Minibinder variants against a TfoX/Sxy family protein

The target was a TfoX/Sxy family protein from Alphaproteobacteria.

Target sequence: MSLQLARAQAEEIAERIAGLGPVAVTRFFSGAGLVLEGVQFAFVIAGSLYLKVDDETRPQFEAAGAAPFSYSGPKKQVVVTSYYETPASVLEEDDTLTAWAADAFGAARRTQAKKPKRARKPKAAKSS

Starting binder sequence: MKEEELEKLLRELRKAVREYREIMEALREYEKNGGFDLEVFEEMYKTFKEDFMDILEELEKLQ

Co-folded model of the target and the binder:
Amino acid sequence: MSLQLARAQAEEIAERIAGLGPVAVTRFFSGAGLVLEGVQFAFVIAGSLYLKVDDETRPQFEAAGAAPFSYSGPKKQVVVTSYYETPASVLEEDDTLTAWAADAFGAARRTQAKKPKRARKPKAAKSS
Amino acid sequence: MKEEELEKLLRELRKAVREYREIMEALREYEKNGGFDLEVFEEMYKTFKEDFMDILEELEKLQ
Repeated sequence: MSLQLARAQAEEIAERIAGLGPVAVTRFFSGAGLVLEGVQFAFVIAGSLYLKVDDETRPQFEAAGAAPFSYSGPKKQVVVTSYYETPASVLEEDDTLTAWAADAFGAARRTQAKKPKRARKPKAAKSS
Repeated sequence: MKEEELEKLLRELRKAVREYREIMEALREYEKNGGFDLEVFEEMYKTFKEDFMDILEELEKLQ
């Protein structure tokens, strides 16, 4: 029941930000993920939209008073600093939301490009 | 062993079981579509592993 609601909420967000391109909705833990071009840049859990950040974009979330995603682990609170709650003022207008979602997609792509291990399949271009 | 210590350990164990289920479901989702953000998984798994090992150590003291 809560997964169905999270999926519906994520699908509504995907429609509001359709200017980015064809955003797919996937399952993500107890909620739903938002994916563009095979790269996750957001998720919805417990009725809140969280956007991917990196060092370039995190300051604007902190300046708006937004908090990172967190949950209760077995013994301690876990803070996921790569995703921040979307400010309420951003959610109010589709153009603003789309701009922040574009920044989240950019952060997600920059993070993926910095990983030390290759995530892409090798190209089979060589004749040997 | 105090009743409070046992109740705390049981709460921690229940949370660990729930988190383990979330981790296993996340792995299945990653296998299906690949669009899953592994950075979040890695952050969750690291903390889960540390907490679970602490719970196991506490359980061994009961034996």

All structures and binding outcomes described here were predicted by computation, and none was measured.

1. The first variant made three swaps in the binder, E12→G + L38→H + M44→Q. E12, in helix 1, had touched target P74 and formed a salt bridge with target K75. In helix 2, L38 had grazed target K115 and M44 had rested against target F29 and Y71. The variant ranked far lower than the starting design, which remained the reference, meaning the best design so far. No reliable binding arrangement emerged. Glycine may have destabilized the helix, or polar glutamine may have suited the aromatic patch poorly, but the effects could not be separated.

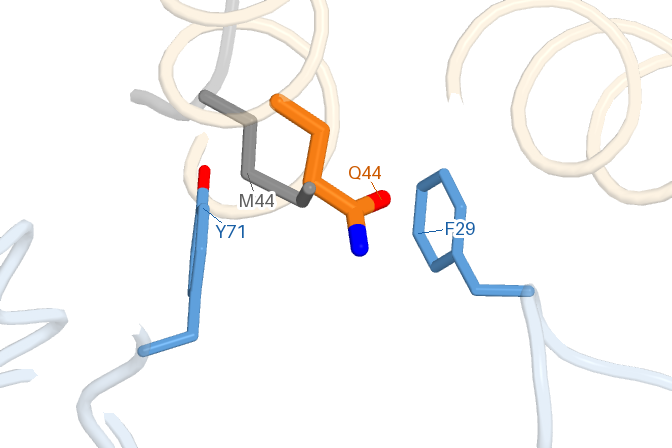
M44→Q beside target F29 and Y71, with the old side chain gray, the new one orange and target residues blue. Here and below, any dashes link polar atoms that lie close in one sampled model; the text follows the consensus of the predictions, so the two can differ.

2. K15→V + F36→H + E43→Q spanned both helices and the connecting loop. K15 had touched target P74, loop residue F36 had lain against target F28 and F29, and E43 had contacted target V80 and hydrogen-bonded to target S82. The variant ranked about level with the reference and was set aside. V15 still reached P74, H36 kept F28, and H36 and Q43 bonded to the target backbone at R27 and V79, respectively. Gains and losses may have cancelled.

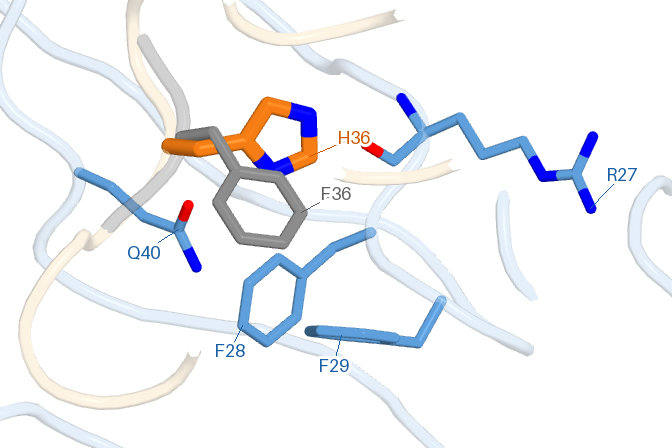
F36→H with target R27, F28, F29 and Q40.

3. In A16→V + E50→D, the helix 1 alanine had sat against target P74 and the helix 2 glutamate had only brushed target K76. The result was inferior by the score and was dropped. V16 still met P74, while the shorter D50 had no stable partner. These small contact changes did not explain the decline.

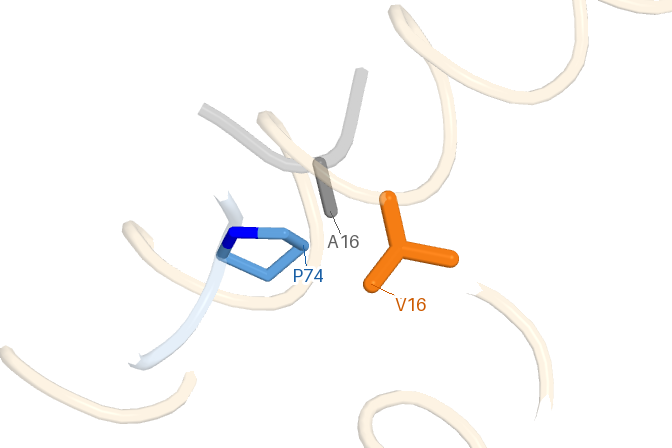
A16→V next to target P74.

4. M44→V alone replaced the helix 2 methionine lying against target F29 and Y71. This variant ranked higher and became the reference. V44 kept both aromatic partners, binder E19 settled against Y71, and the binder's loop gained a backbone hydrogen bond from G35 to target Q40. A compact, less flexible hydrophobic side chain probably let the helix seat better on this patch.

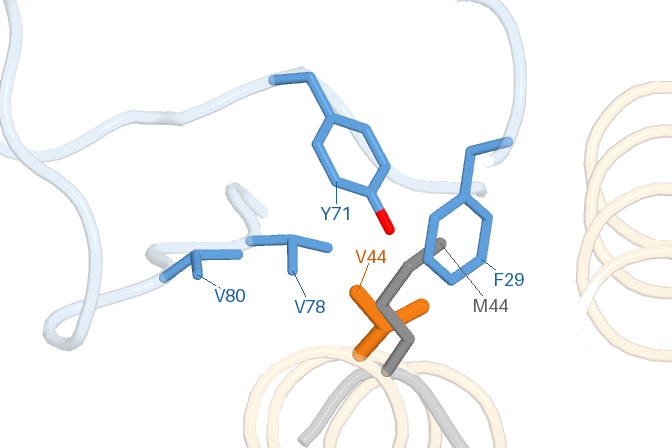
M44→V among target F29, Y71, V78 and V80.

5. E43→Q + D54→E altered helix 2. E43 had touched target V80 and hydrogen-bonded to target T81 and S82, and D54 had leaned on target K75. The pair was superior by the score, and both swaps were carried forward. Q43 bonded instead to the backbone of target V79, plausibly because an amide can donate a hydrogen bond that a carboxylate cannot. The longer E54 kept K75 and reached target K76 for a salt bridge. Either swap could have supplied the gain.

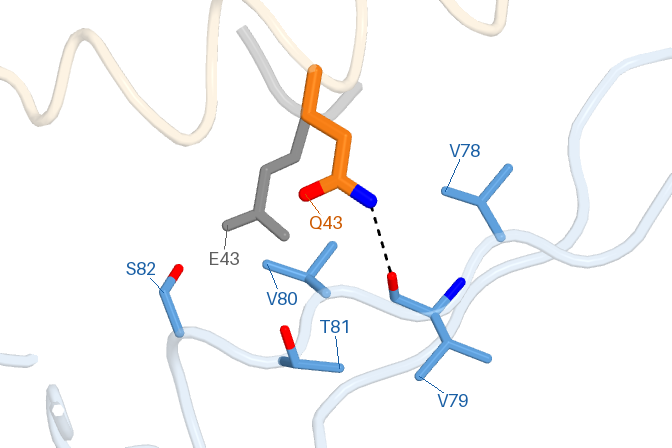
E43→Q alongside target V78, V79, V80, T81 and S82.

6. E12→Q + E19→D + I55→V surrounded the target's P74–K75 loop. In helix 1, E12 had paired with K75 and E19 had skimmed target Y71, G73 and P74, while I55 in helix 2 had touched K75. The variant ranked lower and was discarded. Q12 and V55 each contacted P74 and K75, and D19 hydrogen-bonded to Y71. The salt bridge at position 12 vanished, as did binder A16's contact with P74 and binder Q43's backbone bond. A shifted fit was possible, though no single swap could be blamed.

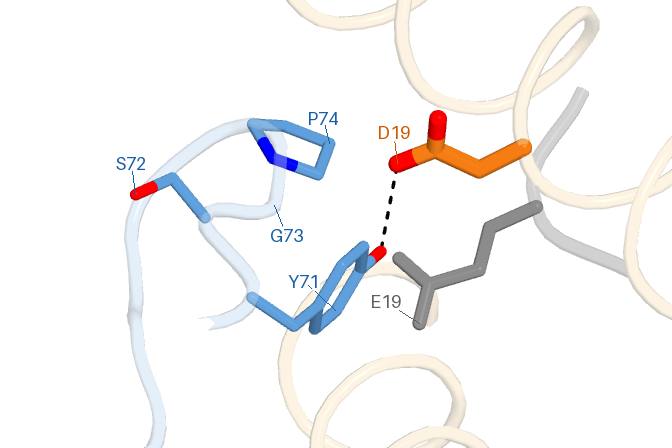
E19→D near target Y71, S72, G73 and P74.

7. K15→V + T47→V placed a valine in each helix. K15 had touched target P74 and bonded to the backbone of target G73, and T47 had rested on target V78. By the score this was far inferior, so the reference stood. V15 kept only P74, and V47 contacted target Y71, K76 and V78, while binder Q43 lost its bond to target V79. Broader nonpolar contact brought no evident benefit, but the contacts did not account for so large a drop.

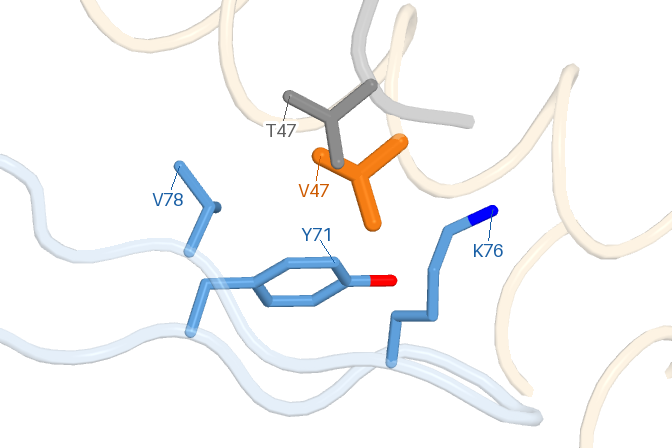
T47→V with target Y71, K76 and V78.

8. A16→V + A26→T + F36→V changed helix 1 and the loop. A16 had touched target P74, A26 had touched target F29, and F36 had covered target F28 and F29. The combination ranked higher and, with all three swaps, took over as the reference. V16 stayed on P74, and V36 kept only F28. Binder T26 met both phenylalanines and hydrogen-bonded to the F29 backbone, and binder E22 and I23 also closed onto F29. The smaller loop residue may have made room for helix 1, although no swap was tested alone.

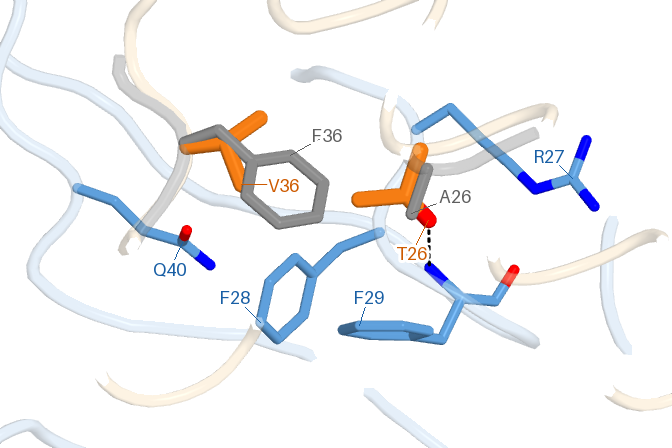
F36→V and A26→T around target R27, F28, F29 and Q40.

9. M1→S + E50→D paired the binder's N-terminus, which had no lasting target contact, with a helix 2 glutamate that now formed a salt bridge to target K76. The ranking hardly moved, and neither swap was kept. Neither new residue held a partner, though binder E39 gained a salt bridge with target K115. The bridge from position 50 appeared dispensable.

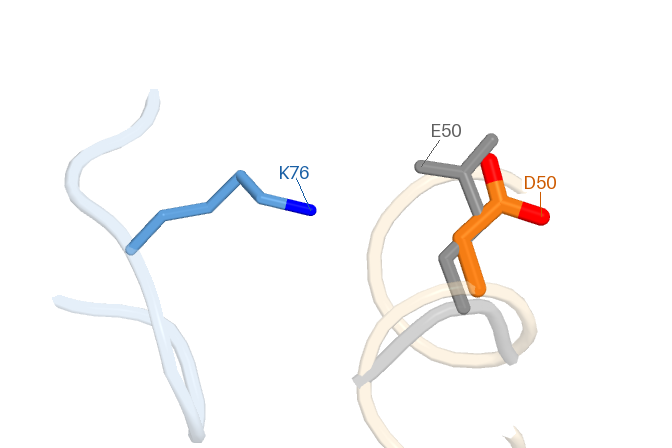
E50→D and target K76.

10. In I23→Y + T47→V, I23 of helix 1 had lain against target F29, and T47 of helix 2 against target K76 and V78. The variant ranked far lower and was rejected. Y23 kept F29 and hydrogen-bonded to target Y71, while V47 added Y71 and target Q77. However, binder T26 lost its packing on F29, and binder D51 lost its salt bridge to K76. The bulky tyrosine may have crowded the aromatic patch.

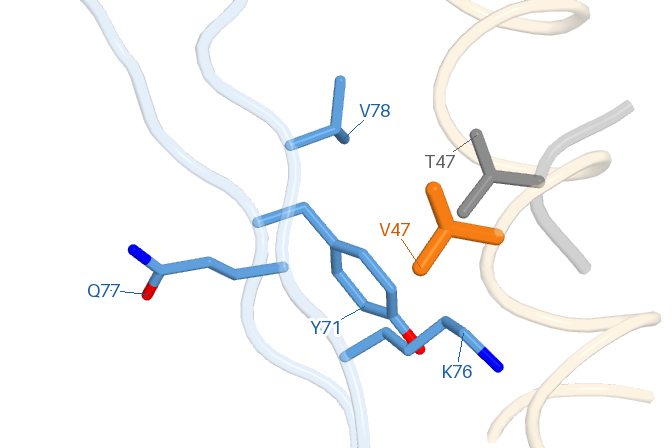
T47→V facing target Y71, K76, Q77 and V78.

11. I23→Y + T47→V + E50→D replaced the residues touching target F29, touching target K76 and V78, and bridging to K76, respectively. This was inferior to the reference by the score and was not retained. Y23 met F29 without bonding to target Y71, V47 spread as in variant 10, and D50 touched K76 with no salt bridge. The same contacts from binder T26 and D51 disappeared, again consistent with crowding. Why the decline was smaller this time was unclear.

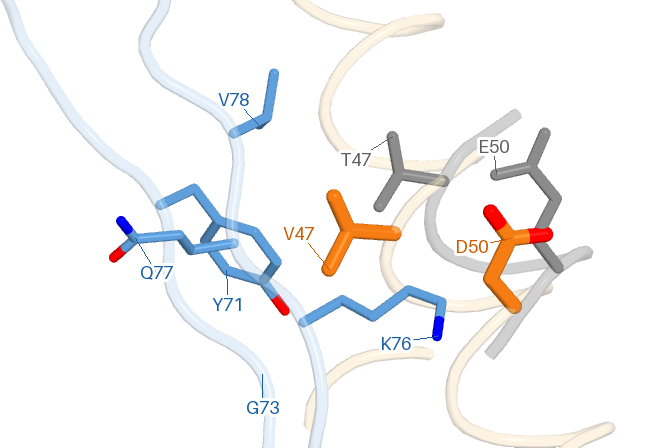
T47→V and E50→D with target Y71, G73, K76, Q77 and V78.

12. E50→D by itself shortened the helix 2 side chain that bridged to target K76. The score was essentially unchanged, as was the reference. D50 only grazed K76, and binder E25 gained a salt bridge with target R27. The link from position 50 probably contributed little to predicted binding, as is common for solvent-exposed charge pairs.

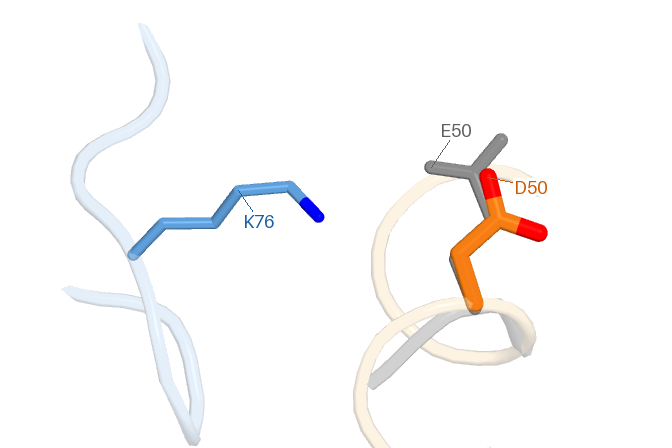
E50→D beside target K76.

13. E29→K + G35→A involved the end of helix 1 and the loop. E29 had contacted target T26 and R27 and bonded to the R27 backbone, while G35 had lightly touched target V35, G38 and Q40. The variant was far inferior by the score and was abandoned. The complex could not be modelled with confidence. Lysine may have been repelled by the arginine, or the loop may have needed a backbone shape that only glycine readily adopts.

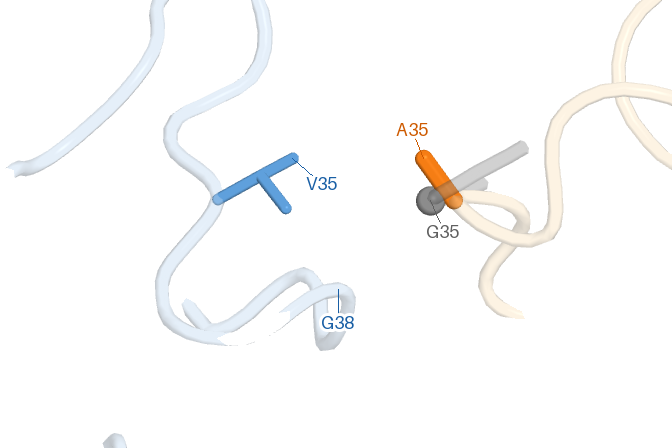
G35→A near target V35 and G38.

14. E12→Q + K15→V + T47→V replaced the helix 1 residues bridging to target K75 and touching target P74, plus the helix 2 threonine on target K76 and V78. It ranked about even with the reference, which stayed in place. Q12 and V15 both met P74, and V47 touched target Y71, K76, Q77 and V78. Since variant 7 had contained both valines, their effect apparently depended on the surrounding sequence.

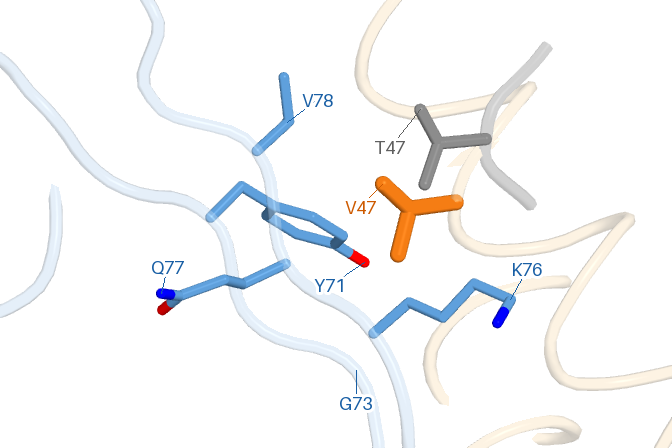
T47→V amid target Y71, G73, K76, Q77 and V78.

15. In E12→Q + V44→I + T47→V, E12 had paired with target K75, V44 had rested on target F29 and Y71, and T47 on target K76 and V78. The score showed no clear difference, and the swaps were left behind. Q12 shifted to target P74, I44 kept both aromatic partners, and V47 added Y71. Position 44 seemed to tolerate a slightly larger branched hydrophobic residue, at least in this combination.

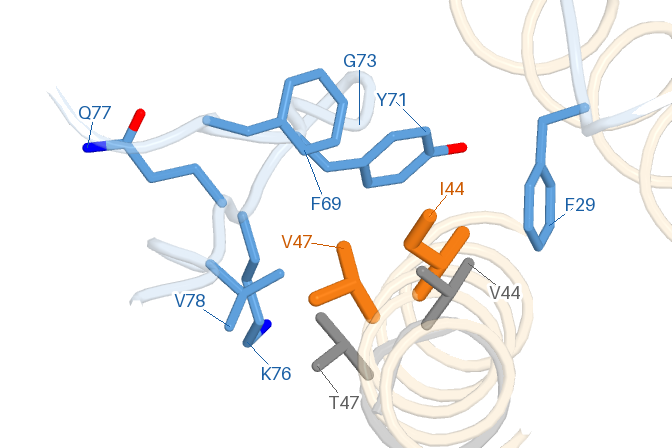
T47→V and V44→I with target F29, F69, Y71, G73, K76, Q77 and V78.

16. E12→Y + K15→F + E22→Q removed three charges from helix 1. E12 had bridged to target K75, K15 had touched target P74, and E22 had met target F29 and S30. The variant ranked lower and was not adopted. Both new rings contacted P74, with F15 also reaching target G73, and Q22 kept the old partners. Binder V16 lost P74, suggesting that the rings had displaced an existing contact.

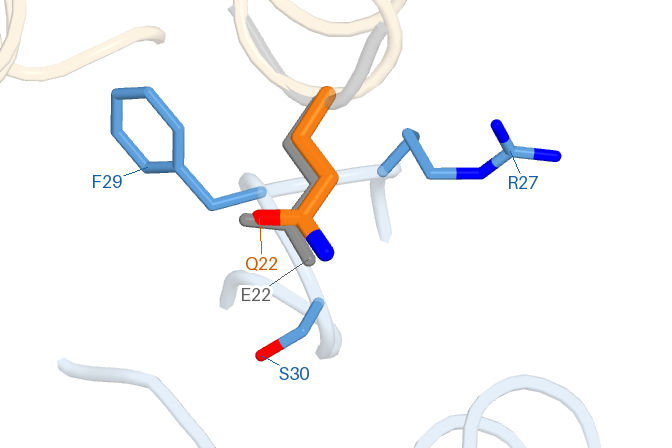
E22→Q next to target R27, F29 and S30.

17. E19→Q + T47→V changed a helix 1 residue that skimmed target Y71, G73 and P74, and the helix 2 residue on target K76 and V78. The two designs ranked about equally, so the reference held. Q19 hydrogen-bonded to Y71 and the backbone of target S72, and V47 added Y71 and target Q77. Binder E50 and D51 lost their salt bridges to K76, and binder Q43 its backbone bond, which may have offset the gains.

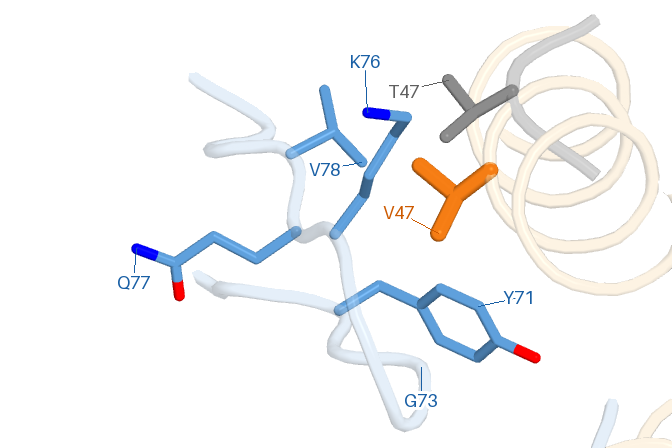
T47→V against target Y71, G73, K76, Q77 and V78.

18. E12→Q + K61→E altered the helix 1 partner of target K75 and a residue near the end of helix 2 with no persistent target contact. The variant was neither superior nor inferior by the score and was not kept. Q12 only brushed target P74 and K75, and E61 stayed clear of the target. The lost salt bridge seemed to matter little, perhaps because the like-charge approach of binder K8 to K75 disappeared with it.

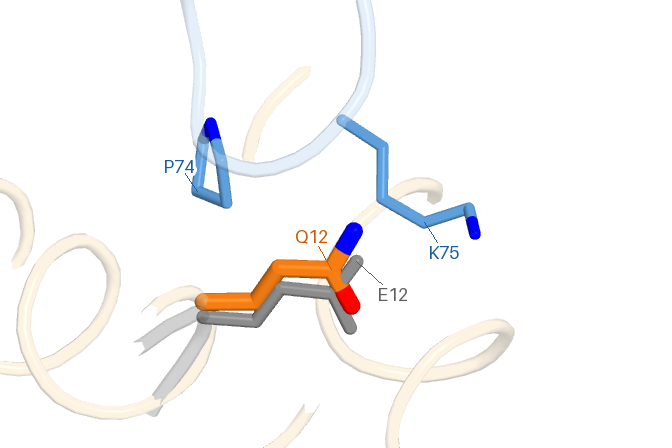
E12→Q by target P74 and K75.

The best design overall was variant 8, which carried A16→V + A26→T + F36→V + E43→Q + M44→V + D54→E. It ranked far higher than the starting design, and its interface was predicted with confidence.

Final binder sequence: MKEEELEKLLRELRKVVREYREIMETLREYEKNGGVDLEVFEQVYKTFKEDFMEILEELEKLQ

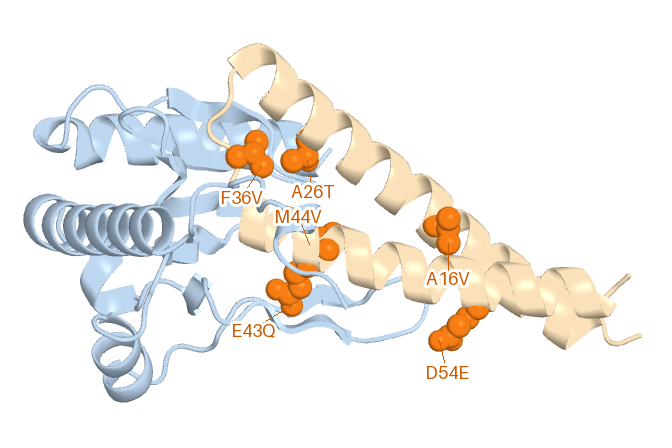
The whole final complex, with the target pale blue, the binder pale orange and side chains that differ from the start as orange spheres.

The predictions favored compact side chains over the target's aromatic patch of F28, F29 and Y71. Binder I23, V36, V40, F41 and V44 supplied nonpolar cover, and binder T26 added packing and a backbone hydrogen bond. Valine at 44 was the only swap shown to help on its own. Along the target's V78–Y83 stretch, the favored design had threonine at 47, an amide at 43 bonding to the V79 backbone, and an untested D37 engaging target Q40, K52 and Y83, with E39 also pairing with K52.

At the target's P74–K76 loop, the favored binder set K15 and V16 against the proline and acidic residues around the lysines. Binder D51, also never swapped, bonded to the loop's backbone and bridged to K76, whereas the salt bridges from positions 12 and 50 appeared expendable.

On evidence from combined swaps, the predictions argued against large rings at binder positions 12, 15 and 23, against changing E29 and G35 together to lysine and alanine, and against the combination of glycine at 12, histidine at 38 and glutamine at 44. Valine at 47 consistently widened its contacts but never appeared in a higher-ranking variant, so extra contact alone was a poor guide to predicted binding.